# Mutating a minibinder against Cyclobacteriaceae chromophore lyase

The target is chromophore lyase from Cyclobacteriaceae.

Target sequence: MKKTVFFLLFILSISSFALAQERILEPLKVSQIRGINVFGKPVDNQTRCVHWHSDLDIIAIKFKCCDKYYPCFSCHEEEADHEHQVWPKTEFDQKAILCGVCGTELGIQEYMNSNNTCPKCQSAFNPGCSKHYHLYFETDPKQ

Starting binder sequence: QLSEEEYVERMIEAAKNKNLMKELVKQMAEQGFSKRERRRVLFRAEARYENQYGEDFPDFDDLL

Computed backbone of the complex, before any changes:
């Protein structure tokens, strides 16, 4: 009798803990967008994230340091156990920008020359991202 | 001493006051935040500010 009551209470406690653990352990999952893994905390299938989610926040960036797409710098820094690295100019032909609308991958130089527009699907990118290029790509020193 | 989250909140309040922002960044450095940590906090403040107000957050990278 005592062991049976303790066992039932233990099962109920484990069930409550397991349900709470599942809600805590269901963070924003790695999202696959057009067959490409996007890490961090995306909130939709167009790479908007918990940090940046305006209508124009539709790109993910592949980080030089880990070769993974993240929606933004904060998504990378919250997950990464390493220092971020920038792409050197000698590698600006590398595909490192994902359009979240159509899934095309752009080279870094191609993206910088895109006038904030996807060359494949014509979706508009957030033009404010250019002030953050130094977080992802080698830039010239400010004068 | 302020936490990282408290700095984010103060930086949002200082978005239109570069002198106040400069003092916050200096205070973080004096408290022992590395340049990487100061950059991380500033970028978090930027994202939160633009989500809250729908306005551009000025470029303060020269203060880091």
């Amino acid at each position: 009798m005592k062991k049976t009551v303790f066992f039932l209470l233990f099962i109920l406690s484990i069930s409550s803990f397991a349900l709470a653990q599942e809600r805590i352990l269901e963070p924003l999952k790695v999202s696959q967008i057009r067959g490409i893994n996007v890490f961090g905390k995306p909130v939709d299938n167009q790479t908007r994230c918990v940090h940046w989610h305006s209508d124009l926040d539709i790109i993910a960036i592949k980080f030089k340091c880990c070769d993974k797409y993240y929606p933004c710098f904060s998504c990378h820094e919250e997950e990464a156990d390493h220092e971020h690295q920038v792409w050197p100019k000698t590698e600006f032909d590398q595909k490192a920008i994902l359009c979240g609308v159509c899934g095309t991958e752009l080279g870094i130089q191609e993206y910088m020359n895109s006038n904030n527009t996807c060359p494949k699907c014509q979706s508009a990118f957030n033009p404010g991202c250019s002030k953050h290029y130094h977080l992802y790509f080698e830039t010239d020193p400010k004068q | 001493q302020l936490s990282e989250e408290e700095y984010v909140e103060r930086m949002i309040e200082a978005a239109k006051n570069k002198n106040l922002m400069k003092e916050l960044v200096k205070q973080m450095a004096e408290q022992g935040f590395s340049k990487r940590e100061r950059r991380r906090v500033l970028f978090r403040a930027e994202a939160r500010y633009e989500n809250q107000y729908g306005e551009d957050f000025p470029d303060f990278d020269d203060l880091l």

All structures and binding effects described here are predicted by computation, and none is measured in a laboratory.

## 1. V25L and F33Y

The first design carries V25L in helix 2 of the binder and F33Y in a loop. The starting binder has no reliable placement on the target, so neither original residue has known contacts.

Predicted binding after these mutations is about the same. A slightly larger aliphatic side chain and an added hydroxyl leave the placement unresolved, and the starting binder remains the running best.

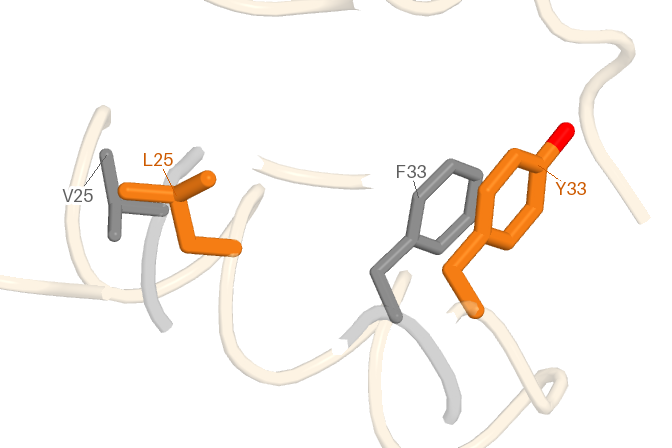
Close-up of V25L and F33Y, with old side chains in gray and new ones in orange; target residues, blue in the close-ups, are too distant to appear here. These views use one predicted model apiece and draw its polar contacts as dashes; the text counts only contacts that most of the models share.

## 2. F43Q and D56A

F43Q replaces an aromatic ring in binder helix 3 with a polar amide, and D56A removes a negative charge from the following loop. Neither original residue has a defined partner.

In terms of predicted binding, the pair puts the binder on par with the running best. Q43 rests against target F73 and A56 grazes target K131, but these contacts bring no evident benefit. Neither mutation is kept.

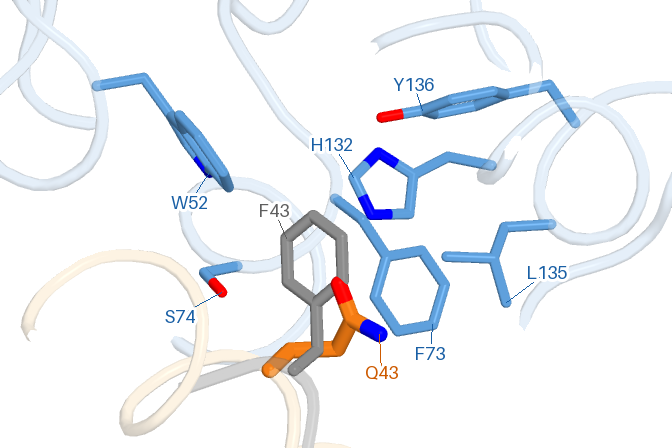
Close-up of F43Q with target W52, F73, S74, H132, L135 and Y136.

## 3. R10L and F43Y

R10L exchanges a charged residue in helix 1 for a hydrophobic one, while F43Y adds a hydroxyl to the helix 3 ring. The contacts of R10 and F43 are undefined in the running best.

In this model, the mutations appear to leave the binder better at binding the target. Y43 lies against target F73, H132 and L135, whereas L10 makes no lasting contact. A tyrosine plausibly suits this patch of rings and aliphatic carbon, although an indirect contribution from L10 cannot be excluded. Both mutations are carried forward.

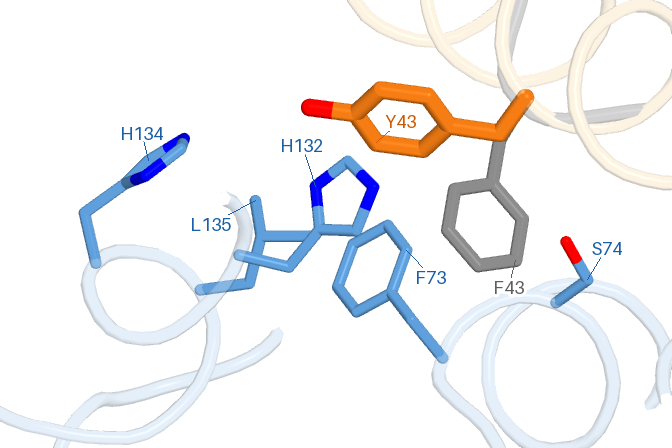
Close-up of F43Y, with the old binder laid onto the new pose, showing target F73, S74, H132, H134 and L135.

## 4. E13P

E13P introduces proline into helix 1, replacing a glutamate that has no persistent contact with the target.

With E13P, computed binding comes out much stronger than for the running best. P13 has no persistent contact either, and the changes appear elsewhere. Binder R36 now meets target E83, binder R39 meets target H84, and binder R40 hydrogen-bonds to the backbone of target E77. The backbone of binder F57 loses a hydrogen bond to target K131.

Proline restricts the backbone and often bends a helix, so it may alter the fold in a way that seats helix 3 better. The local contacts do not explain the gain. E13P joins the running best.

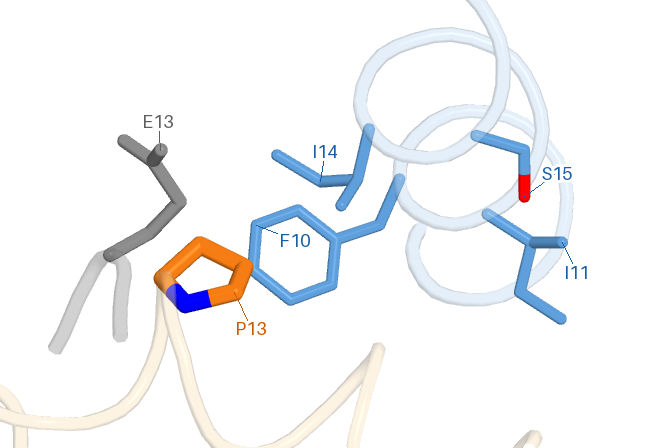
Close-up of E13P with target F10, I11, I14 and S15.

## 5. R36S and R40S

This design shortens two helix 3 arginines to serine. R36 forms a salt bridge with target E77, hydrogen-bonds to the target backbone at E77, A80 and H82, and lies against target E83. R40 hydrogen-bonds to the same E77 backbone and rests on target E77 and E78.

The R36S and R40S variant is predicted to be a far looser binder than the running best, and it has no reliable placement. Serine lacks both the reach and the positive charge that suit this acidic region, which probably accounts for the loss. The shares of the two mutations cannot be separated, and both are discarded.

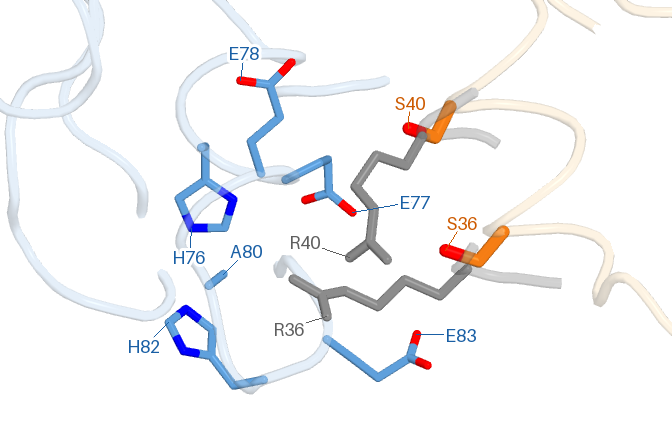
Close-up of R36S and R40S with target H76, E77, E78, A80, H82 and E83.

## 6. E50Y

E50Y places an aromatic residue further along helix 3. The original glutamate lies against target W52 and forms a salt bridge with target K131.

Predicted binding after E50Y is weaker. Y50 still touches W52, but the salt bridge disappears and the binder shifts on the target. Pairing with the lysine seems to be worth more than setting a ring beside the tryptophan, and E50 is retained.

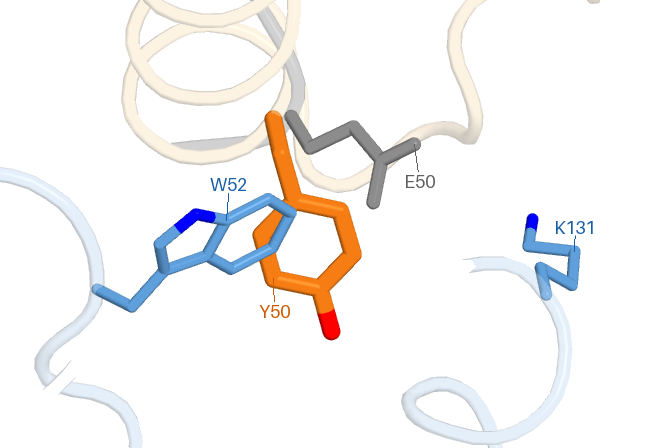
Close-up of E50Y with target W52 and K131.

## 7. E23F and E46R

E23F alters a helix 2 residue with no stable target contact. E46R reverses the charge of a helix 3 residue that touches target W52 and H132 and hydrogen-bonds to the latter.

For binding the target, the pair is expected to make the binder far inferior to the running best. F23 finds no stable partner. R46 keeps the interactions with H132 but loses W52, the binder moves, and its Y43 no longer rests on H132. A positive charge near target K131 may be unfavorable, though E23F could also contribute. Neither mutation is kept.

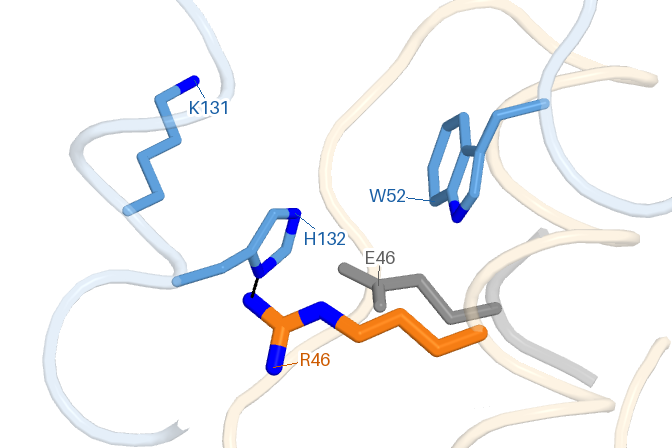
Close-up of E46R with target W52, K131 and H132.

## 8. E9M and R39A

E9M changes a helix 1 residue that touches target L19. R39A truncates a helix 3 side chain lying against target F73 and H84.

In this model, the mutations appear to leave the binder much worse at binding the target. Neither new residue holds a contact. The binder shifts, and its R36 loses the salt bridge to target E77 and hydrogen bonds to the target backbone at E77 and A80. Binder L2 and L10 now touch target L9, and binder P13 touches target L12, but these hydrophobic contacts do not compensate.

The long R39 side chain may brace this end of helix 3, although its removal is not tested alone. The running best is unchanged.

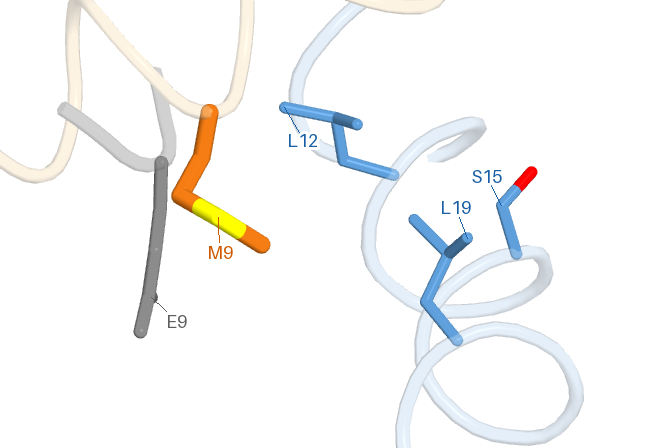
Close-up of E9M with target L12, S15 and L19.

## 9. L2Q and Y43Q

L2Q affects a residue in the binder's N-terminal loop with no lasting target contact. Y43Q removes the ring that sits against target F73, H132 and L135 and whose hydroxyl can reach target H134, with which it hydrogen-bonds.

With these mutations, computed binding comes out far weaker than for the running best. Q2 remains unengaged, while Q43 keeps F73 and L135 but loses both histidines. The binder is displaced, and its R36 loses the hydrogen bond to the target E77 backbone. Glutamine probably cannot span the patch as tyrosine does, though L2Q may share responsibility. Both are dropped.

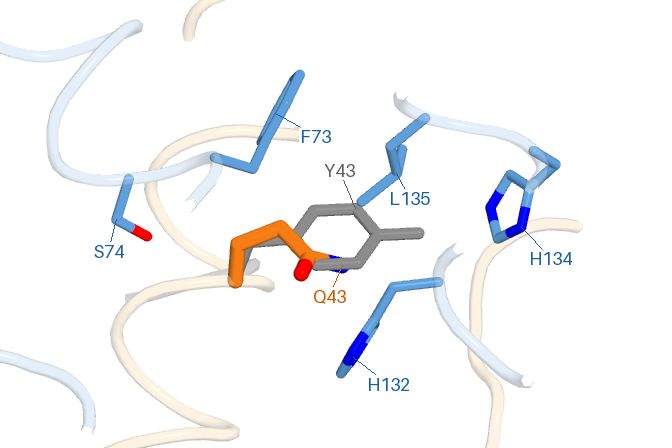
Close-up of Y43Q with target F73, S74, H132, H134 and L135.

## 10. Q52R

Q52R adds a positive charge late in helix 3, where the glutamine only brushes target A18.

The Q52R variant is predicted to bind about as tightly as the running best. R52 has no stable partner, suggesting that the position is peripheral. Binder R36 loses its hydrogen bond to the target E77 backbone, so that bond alone appears dispensable. The mutation is not adopted.

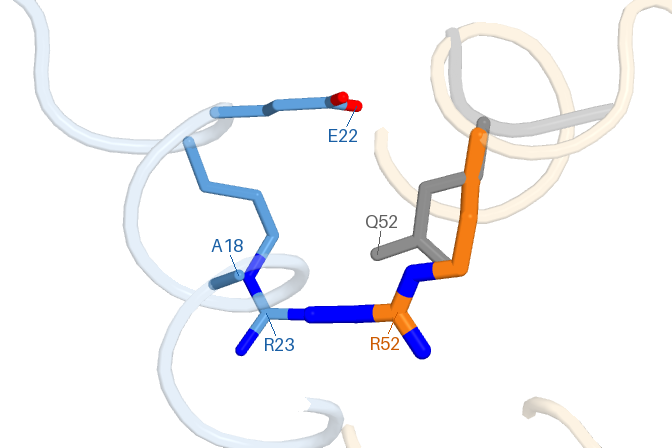
Close-up of Q52R with target A18, E22 and R23.

## 11. L2F and R36H

L2F enlarges the unengaged residue near the binder's N-terminus. R36H replaces the arginine that pairs with target E77, touches target E83 and bonds to the target backbone at E77, A80 and H82.

Predicted binding after these mutations is much weaker, and the binder can no longer be placed reliably. Histidine is shorter than arginine and mostly neutral, so it is unlikely to sustain that network. The effect of L2F is not isolated, and neither mutation is kept.

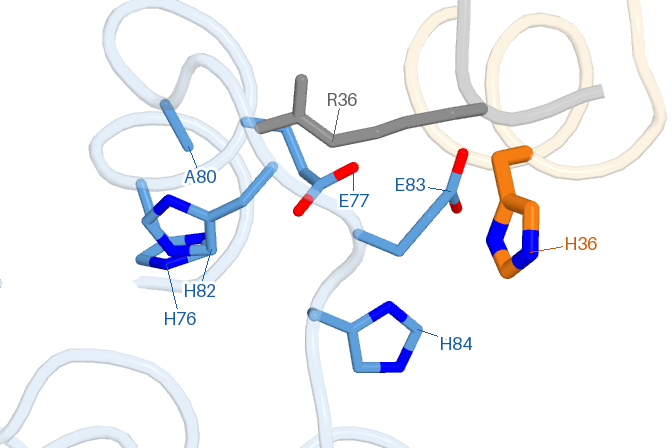
Close-up of R36H with target H76, E77, A80, H82, E83 and H84.

## 12. A47S and D61E

A47S adds a hydroxyl to a small helix 3 residue nestled against target H51 and W52. D61E lengthens an acidic residue in the binder's C-terminal loop that hydrogen-bonds to target H134.

In terms of modelled binding, the pair makes the binder superior to the running best. S47 keeps the contacts of alanine, while E61 retains its hydrogen bond and also lies against H134. Binder R36 gives up its bond to the target E77 backbone. The extra methylene of glutamate may improve the fit to the histidine, but neither mutation can be credited individually. Both are carried forward.

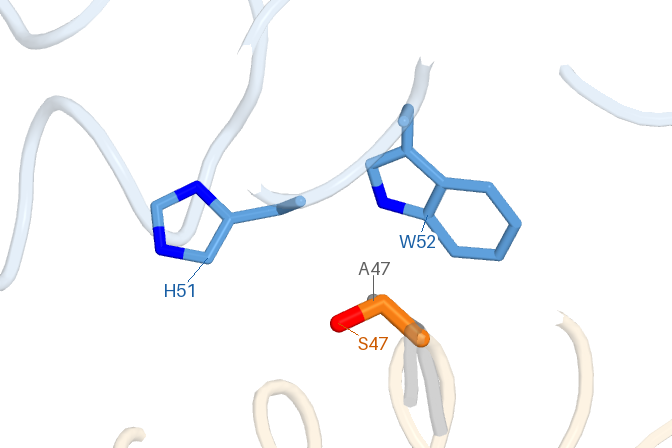
Close-up of A47S with target H51 and W52.

## 13. R36K and F57L

R36K preserves the charge of the residue that pairs with target E77, touches target E83 and bonds to the target backbone at A80 and H82. F57L changes a loop residue in marginal contact with target K131.

In this model, the mutations appear to leave the binder far worse at binding the target. K36 forms salt bridges with E77 and E83 but loses the backbone bonds, and the L57 backbone hydrogen-bonds to K131. The binder slides, bringing its Y43 against target W52 and S74, while binder R39 leaves target H84 and binder R40 leaves target E77.

Charge alone may be insufficient at position 36, since arginine's guanidinium group can bridge backbone carbonyls more extensively than lysine's amine. F57L remains a possible contributor, and both mutations are discarded.

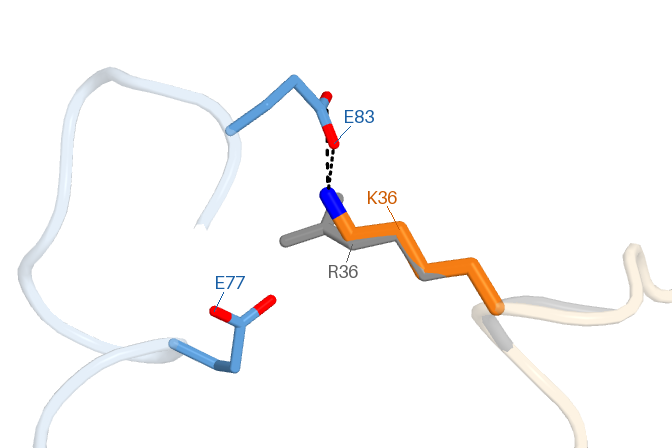
Close-up of R36K, with the old binder laid onto the new pose, showing target E77 and E83.

## 14. D56E

D56E lengthens a binder loop residue that forms a salt bridge with target K131.

With D56E, computed binding comes out about equal to the running best. E56 makes the same salt bridge, suggesting that the flexible lysine accommodates either acidic side chain. D56 stays in place.

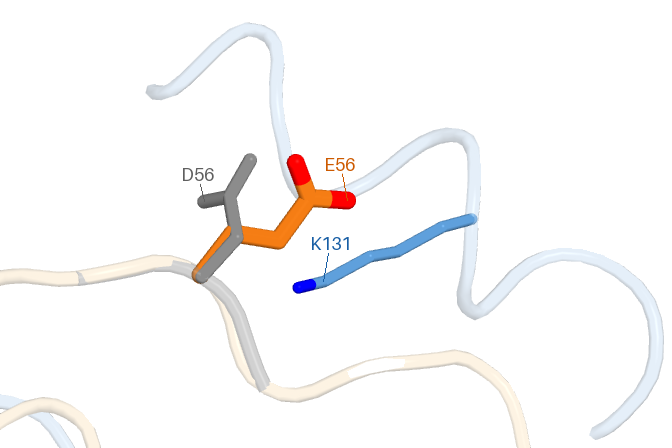
Close-up of D56E, with the old binder laid onto the new pose, showing target K131.

## 15. R36N and R40Q

Two helix 3 arginines become neutral amides. R36 engages target E77, E83 and the backbone at A80 and H82, while R40 rests on target E77 and bonds to its backbone.

The R36N and R40Q variant is predicted to bind much more loosely than the running best. N36 only skims target F73, E77 and H84, and Q40 touches E77 without the hydrogen bond. As the binder shifts, its R39 trades target H84 for L135, its Y43 trades a hydrogen bond to target H134 for one to W52, and its R44 loses a salt bridge with target E78. The amides can donate hydrogen bonds but probably lack the necessary length and charge. Neither is kept.

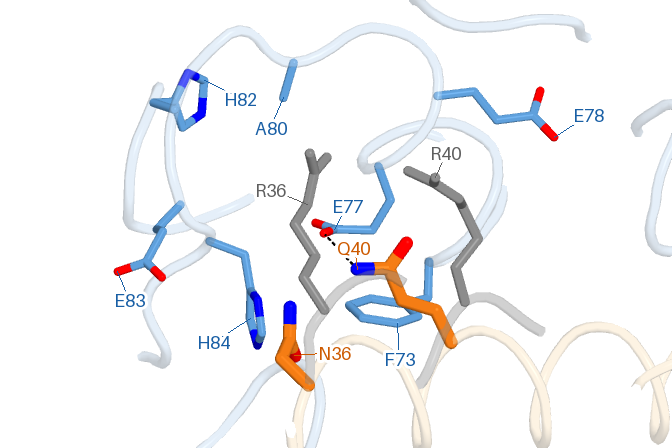
Close-up of R36N and R40Q with target F73, E77, E78, A80, H82, E83 and H84.

## 16. Y43L and D56P

Y43L replaces the tyrosine that contacts target F73, H132 and L135 and hydrogen-bonds to target H134. D56P removes the carboxylate paired with target K131.

Predicted binding after these mutations is far weaker. L43 reaches only F73, and P56 has no stable contact. Binder R39 moves from target H84 to L135, binder R40 loses its bond to the target E77 backbone, and binder E46 no longer rests on target H132. Leucine seems too short for the patch, while proline forfeits the salt bridge and may distort the loop. Either could drive the loss, and both are dropped.

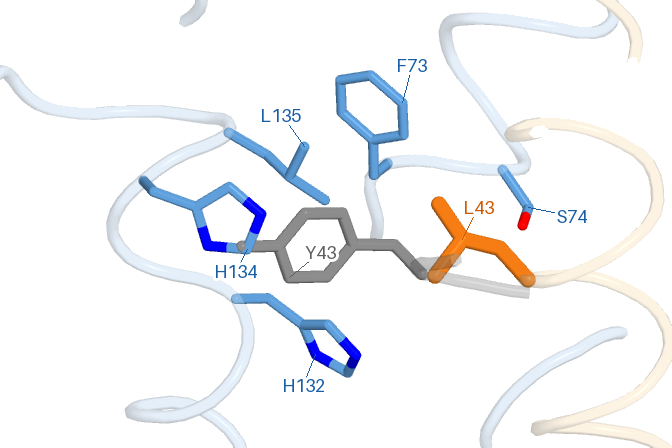
Close-up of Y43L with target F73, S74, H132, H134 and L135.

## 17. R40L and D56K

R40L places a hydrophobic residue where arginine lies against target E77 and bonds to its backbone. D56K reverses the charge paired with target K131.

For binding the target, the pair is expected to make the binder far inferior to the running best. L40 touches target S74 and E77 without a hydrogen bond, and K56 only grazes K131. Binder R36 loses its bonds to the target backbone at A80 and H82, binder R39 moves from target H84 to L135, and binder Y43 picks up target W52. Lost polar anchoring and repulsion between the lysines are both plausible causes. Neither mutation is kept.

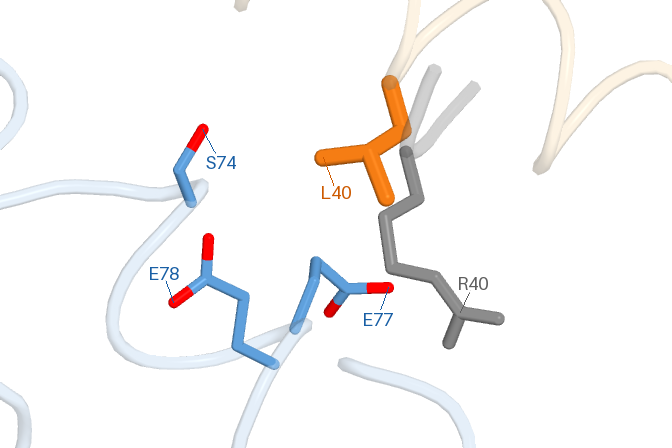
Close-up of R40L with target S74, E77 and E78.

## What the predictions favor

The best overall is design 12, which carries R10L, E13P, F43Y, A47S and D61E. It has a confidently modelled interface and is predicted to bind far better than the starting binder.

Final binder sequence: QLSEEEYVELMIPAAKNKNLMKELVKQMAEQGFSKRERRRVLYRAESRYENQYGEDFPDFEDLL

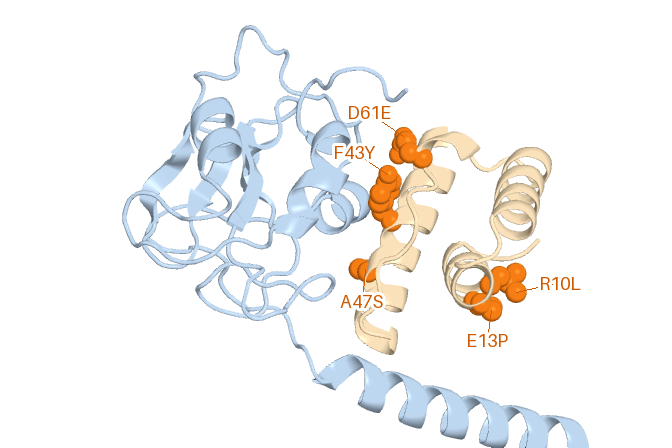
The whole final complex, with the target in pale blue, the binder in pale orange and side chains that differ from the start as orange spheres.

Binder helix 3 and the loop after it carry the interface. At one end, the predictions favor arginines: R36 against target E77 and the A80 and H82 backbone, R39 against target F73 and H84, R40 at target E77, and R44 paired with target E78. In the middle, they favor binder Y43, spanning target F73, H132, H134 and L135. Small S47 fits against target H51 and W52, and binder N51 bonds to the target H51 backbone.

At the other end, the predictions favor acidic side chains. Binder E46, E50 and either aspartate or glutamate at 56 pair with target K131, while binder D59 pairs with target K142 and binder E61 engages target H134. Binder P13 is also worth retaining, although its large predicted benefit seems indirect.

The changes to avoid are replacing R36, even with lysine, shortening R39 or R40, removing the ring at 43, and neutralizing or reversing the charges around target K131. Apart from E50Y, these cautions rest on paired mutations, so the cost of each individual change remains an inference.